# Minibinder variants against a glyoxalase-related protein

The binder covers a mostly helical surface on a glyoxalase-related protein domain-containing protein from Alphaproteobacteria. Leucines form a nonpolar patch there, bordered by glutamines, a tyrosine and charged side chains.

Target sequence: MSNSPTTAEEAKKQAKLLRSKLKDDGLEISHSKSLELIAQQYGFRDWNTMFARFGNRPTRAWQQGDRVSGLYLSQAFQAEIIAVKKLSDGTYRLTFQFDQPVDVITFEGMSNYRSRTSQVIGPDGTTREKTSDGRPHMILDI

Starting minibinder, 64 residues: SPEKVSPEDHKIILSLQKVILEHMEKLGADPALIDRFKRAIKIFKKTGSAELVKIAREIFQAAQ

In the starting model, binder helix 1 lies along target L17, L18, L22 and L27, while helix 3 meets target Q41 and Y42. All structures and binding effects described here come from computation, not measurement. Each round makes one change to the working design, the best variant so far.

## Round 1: K11→I

Once K11→I is introduced, the binder is predicted to bind more weakly. K11, in helix 1, rests against target L27, and the variant cannot be placed reliably on the target. Isoleucine is more hydrophobic, but it may lack the reach of lysine's long, flexible chain. K11 stays.

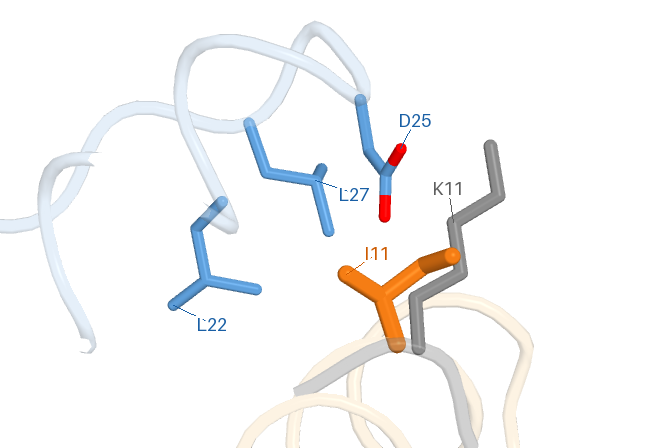
K11→I overlaid on the earlier pose near target L22, D25 and L27, with the old side chain gray, the new one orange and target residues blue. Throughout, dashed lines are the polar contacts of just the one model drawn; the text follows the consensus of the predictions, so the two can differ.

## Round 2: F60→W

As for F60→W, the binder ends up with worse predicted binding. F60, in helix 3, lies against target Q41 and Y42. Tryptophan yields no dependable pose, perhaps because its larger ring system fits poorly there. The change is dropped.

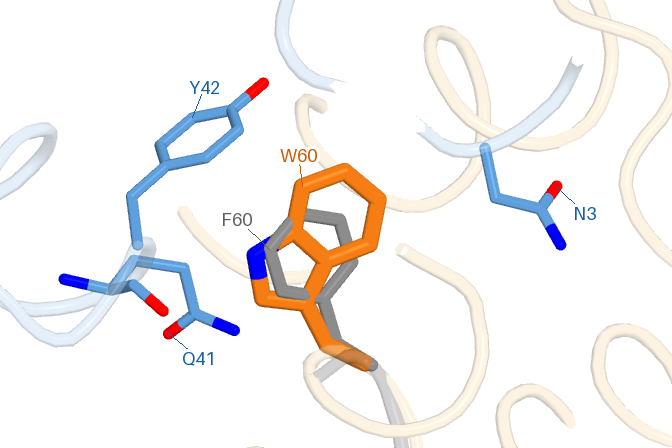
F60→W overlaid on the earlier pose, with target N3, Q41 and Y42.

## Round 3: F60→M

F60→M is flagged in the prediction as probably looser than the working design. Methionine offers target Q41 and Y42 a flexible chain in place of a flat ring, and the complex becomes uncertain. Together with the tryptophan result, this suggests that both size and shape matter. F60 stays.

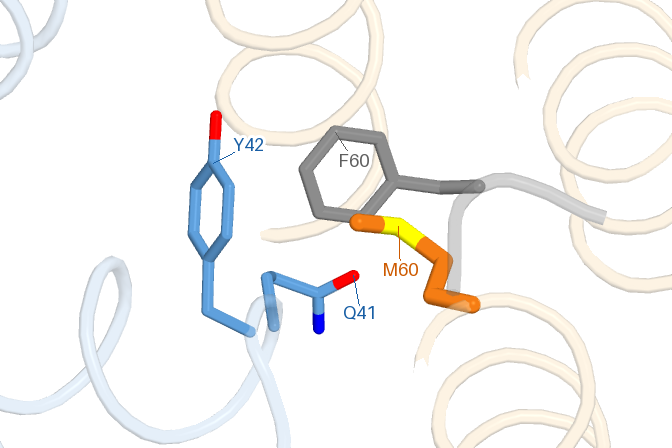
F60→M beside target Q41 and Y42.

## Round 4: S15→N

The computed consequence of S15→N for complex formation is a loss. S15, in helix 1, touches target L22, while the asparagine variant has no clear placement. A larger polar group may be costly to bury beside leucine. The change is not kept.

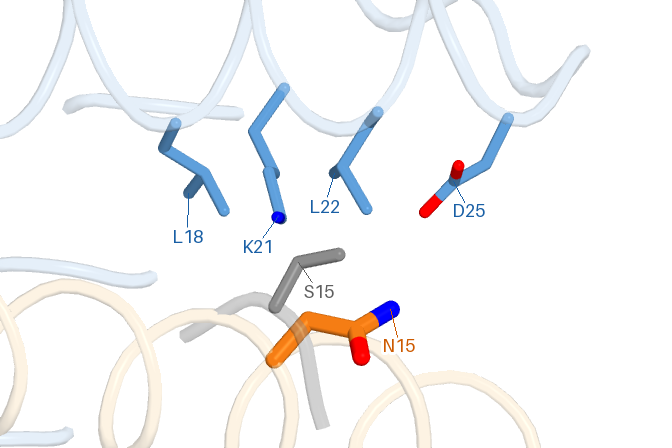
S15→N with target L18, K21, L22 and D25.

## Round 5: H23→D

Once H23→D is made, modelled binding weakens. H23, in helix 1, sits against target E10 and Q14 and hydrogen bonds to both. The variant's contacts are uncertain, but aspartate is shorter and would bring a negative charge near E10, a plausible source of repulsion. H23 stays.

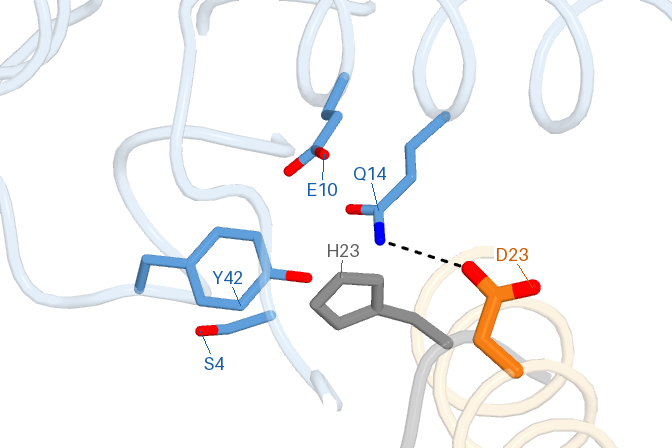
H23→D with target S4, E10, Q14 and Y42.

## Round 6: I12→L

With I12→L, the binder is expected to end up binding worse. I12, in helix 1, contacts target L22, and no trustworthy pose emerges with leucine. The two side chains are the same size, so the position of the branch may matter. The change is dropped.

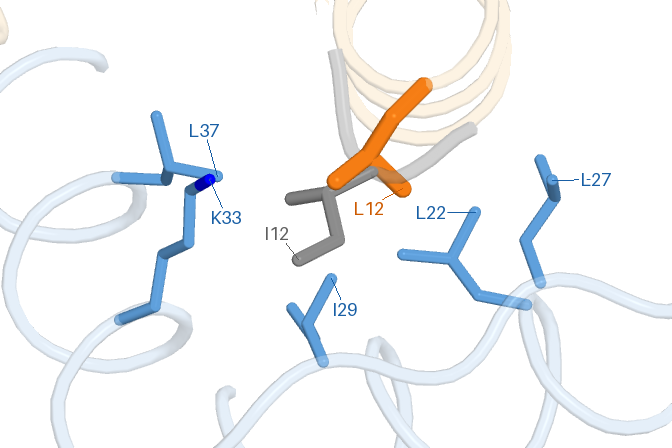
I12→L among target L22, L27, I29 and L37.

## Round 7: L16→F

The prediction marks L16→F as probably looser than the working design. L16, in helix 1, meets target L18, a typical hydrophobic pairing between helices. The variant finds no settled position, possibly because a rigid ring holds the helices apart. L16 stays.

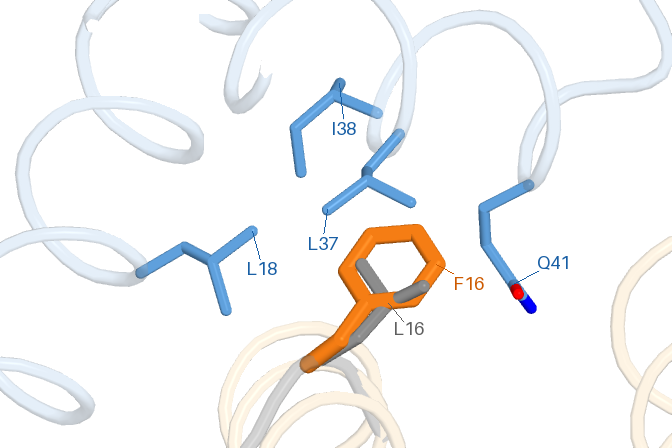
L16→F overlaid on the earlier pose, with target L18, L37, I38 and Q41.

## Round 8: A29→N

For A29→N, the predicted effect on complex formation is a loss. A29 lies in the loop after helix 1 and only grazes target N3. The variant has no reliable pose, and so slight a contact does not explain the result. A29 stays.

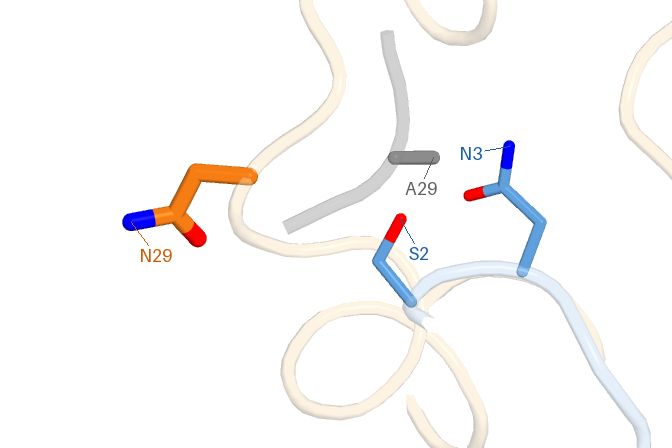
A29→N overlaid on the earlier pose, near target S2 and N3.

## Round 9: V19→A

Once V19→A is in place, the design becomes a weaker binder in the model. V19, in helix 1, nestles among target Q14, L17, L18 and K21. The alanine variant cannot be positioned with confidence, and its lone methyl group probably leaves this hollow underfilled. The change is dropped.

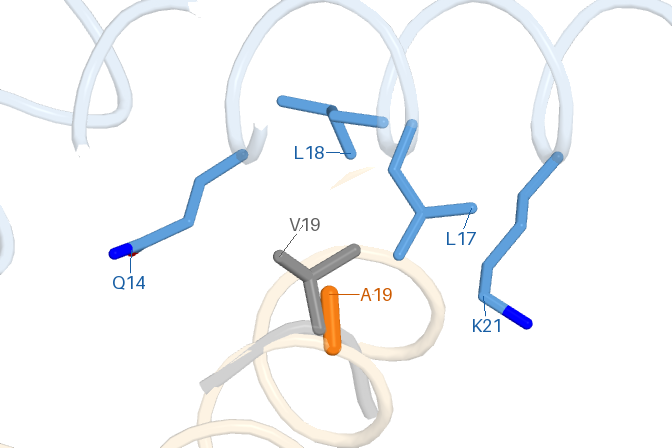
V19→A overlaid on the earlier pose, with target Q14, L17, L18 and K21.

## Round 10: V19→E

As for V19→E, computed binding ends up worse, with no dependable pose. Glutamate could in principle pair with target K21, but in valine's place it would bury a charge against target L17 and L18, likely the greater cost. V19 stays.

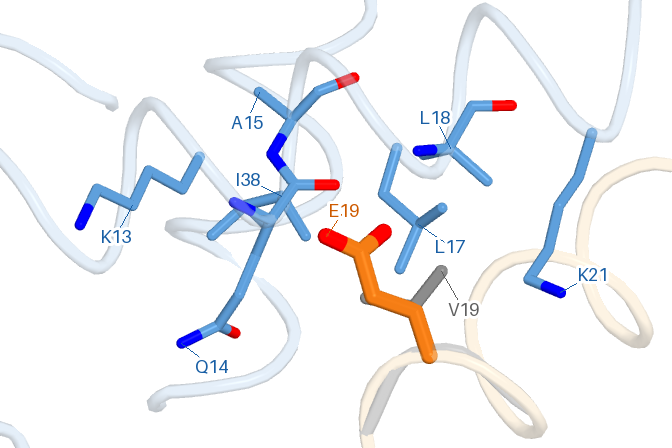
V19→E overlaid on the earlier pose, with target residues including Q14, L17, L18 and K21.

## Round 11: I12→W

I12→W is flagged as probably looser than the working design in the model. The contact with target L22 gives way to an uncertain placement. Since leucine also fares worse here, the site may prefer isoleucine's compact, branched shape over hydrophobic bulk as such. The starting sequence remains the working design.

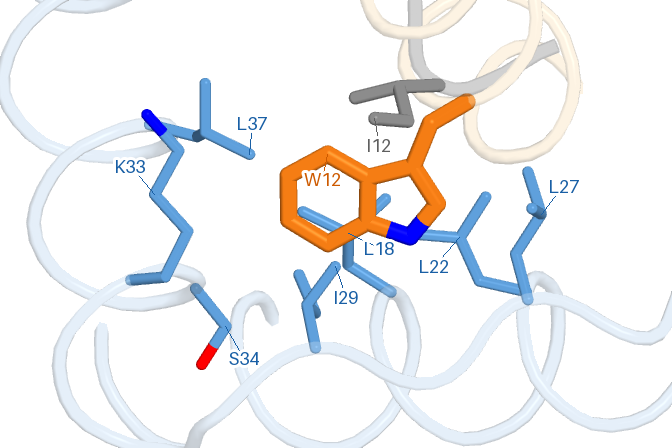
I12→W overlaid on the earlier pose, with target residues including L18, L22, L27 and L37.

## Round 12: D30→N

The predicted consequence of D30→N for complex formation is a gain. D30, in the loop after helix 1, just brushes target N3, and N30 makes no lasting contact with the target. The contacts therefore do not explain the gain, though removing a negative charge might alter the loop or its electrostatics. N30 enters the working design.

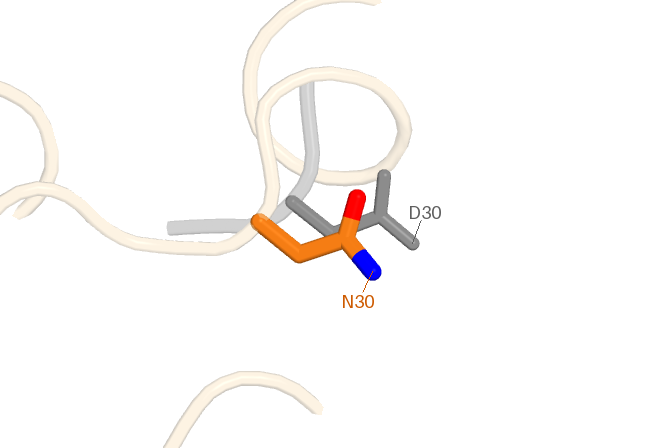
D30→N, with no target residue close enough to be drawn.

## Round 13: S15→V

Once S15→V is introduced, the binder is predicted to bind more tightly. Serine reaches only target L22, whereas valine also lies against L18 and K21. Trading a hydroxyl for a small, branched hydrocarbon plausibly suits these leucines and the nonpolar stem of the lysine.

Elsewhere, binder E8, L16 and I20 gain contacts with target L27, L37 and I38, respectively. Binder V19 loses touch with target L18, binder F60 with target Q41, and binder H23 gives up a hydrogen bond to target Y42. V15 is carried forward.

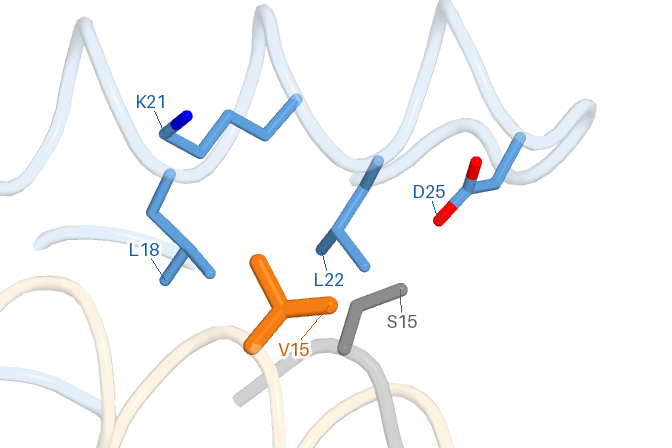
S15→V with target L18, K21, L22 and D25.

## Round 14: I20→H

With I20→H, the binder is expected to bind about as well as before. I20, in helix 1, touches target I38, Q41 and Y42, while histidine keeps Q41 and hydrogen bonds to target Q14.

The binder shifts, so that its E22 forms a salt bridge with target K21, its H23 hydrogen bonds to target E10, and its L27 meets target R60. Meanwhile binder E8 leaves target L27, and binder L16 leaves target L37 and I38. These gains and losses may cancel. I20 stays.

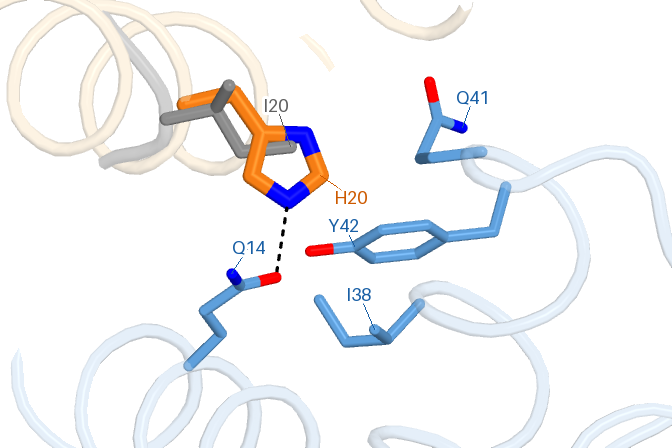
I20→H with the old binder overlaid on the new pose, near target Q14, I38, Q41 and Y42.

## Round 15: L16→F

L16→F, now alongside V15 and N30, is flagged by the prediction as probably far looser than the working design. Leucine here is surrounded by target L18, L37, I38 and Q41, and phenylalanine again gives no credible pose. A loss in both backgrounds suggests that the space is too confined for the ring. L16 stays.

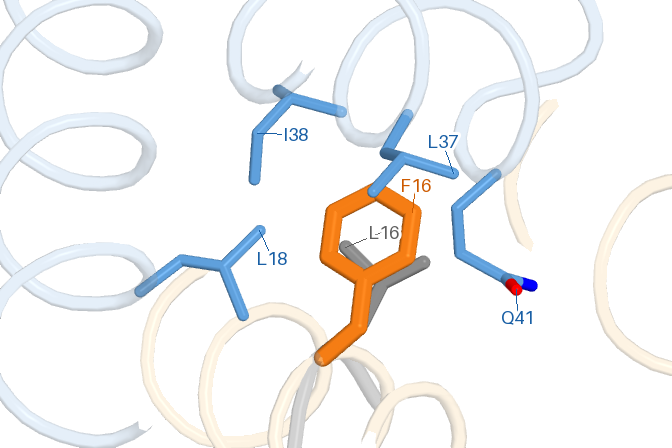
L16→F laid onto the working design's pose, with target L18, L37, I38 and Q41.

## Round 16: L27→K

For L27→K, the computed effect on complex formation is a gain. Binder L27, near the end of helix 1, has no consistent partner in the working design, whereas lysine forms a salt bridge with target E10.

Binder V19 regains target L18, binder F60 regains target Q41, and binder Q61 hydrogen bonds to the Q41 backbone. Binder E8 parts from target L27, and binder L16 from target L37 and I38. The benefit could come from the charge pair, or simply from a polar side chain replacing an unpartnered leucine. K27 is carried forward.

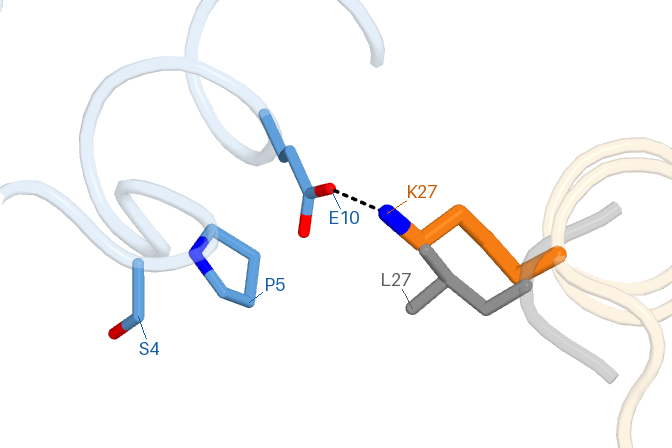
L27→K with target S4, P5 and E10.

## Round 17: I20→L

Once I20→L is made, predicted binding is neither tighter nor weaker. Both side chains rest on target Q41. Binder Q64 picks up target Y42, while binder R57 loses target Q40. With histidine also tolerated, position 20 seems undemanding about shape. I20 stays.

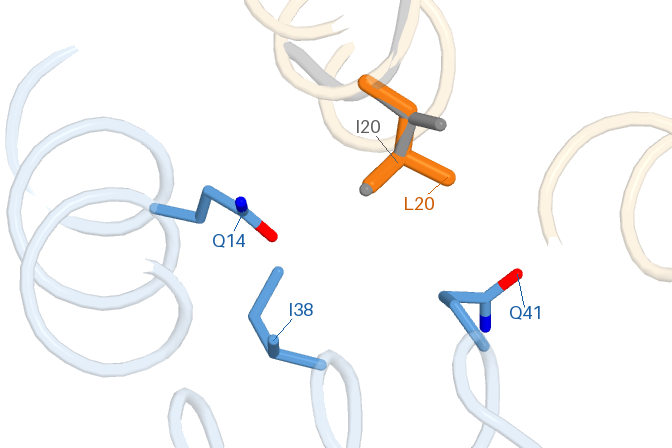
I20→L with target Q14, I38 and Q41.

## Round 18: K27→N

As for K27→N, modelled binding ends up about the same. The salt bridge with target E10 disappears, and asparagine finds no regular partner. The binder moves, restoring the E8 and L16 contacts lost in round 16 and giving up those gained there by its V19, F60 and Q61.

The salt bridge thus appears dispensable, and the advantage over leucine may lie in the polarity that lysine and asparagine share. K27 stays.

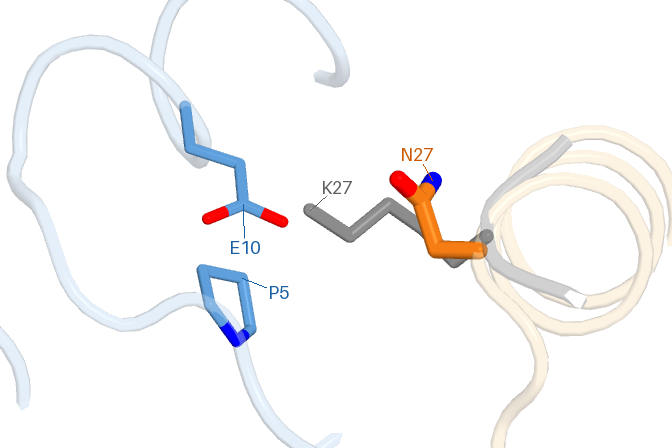
K27→N with target P5 and E10.

## Round 19: V15→N

The prediction marks V15→N as probably far looser than the working design. Asparagine still touches target K21 and L22 and adds a hydrogen bond to target D25, but it lacks valine's contact with target L18. Binder H23 also loses contact with target E10, and binder R57 with target Q40.

Asparagine fares worse than both serine and valine here, suggesting that an amide on the leucine patch costs more than its hydrogen bond returns. V15 stays.

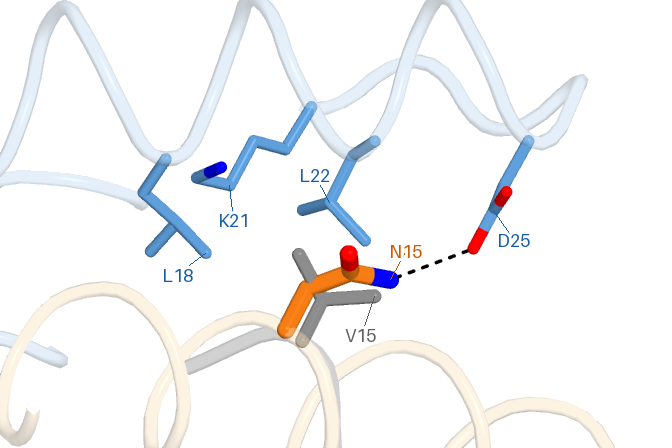
V15→N with target L18, K21, L22 and D25.

## The resulting design: S15→V, L27→K and D30→N

The best design overall carries these three changes. Its predicted binding is far better than that of the start, and its interface is modelled with confidence.

Final sequence: SPEKVSPEDHKIILVLQKVILEHMEKKGANPALIDRFKRAIKIFKKTGSAELVKIAREIFQAAQ

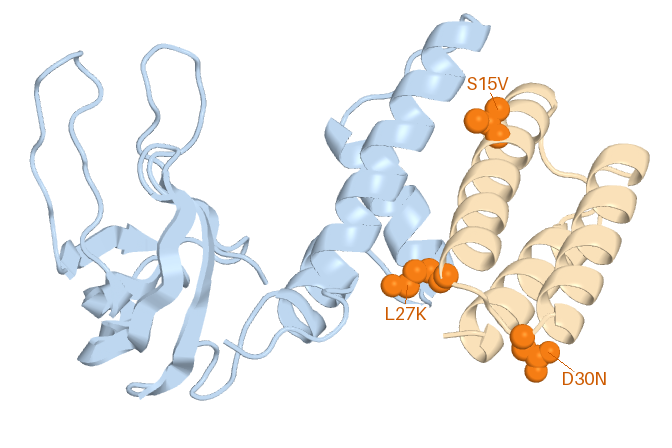
The final complex, with the target pale blue, the binder pale orange and the side chains from S15→V, L27→K and D30→N as orange spheres.

## What this target wants from a binder

The predictions favor a helix with a closely fitted aliphatic face. Binder I12, V15, L16 and V19 cover target L17, L18, L22 and the side of K21. Isoleucine is preferred at 12, valine at 15 and 19, and leucine at 16. On helix 3, phenylalanine at 60 suits target Q41 and Y42, supported by binder R57 and Q61, neither of which is varied.

Around that core, polar side chains are favored: lysine at 11 against target L27, histidine at 23 against target E10 and Q14, and lysine or asparagine at 27. Binder E22 pairs with target K21, though its contribution is untested. Position 20 accepts isoleucine, leucine or histidine. In the binder's loop, alanine at 29 and asparagine at 30 are preferred for reasons the contacts do not reveal.

The predictions argue against large rings at binder positions 12 and 16, asparagine at 15, a smaller side chain at 19, and acids at 19 or 23. Even conservative swaps such as I12→L and F60→W weaken computed binding in the starting design, so fit appears to matter as well as hydrophobicity.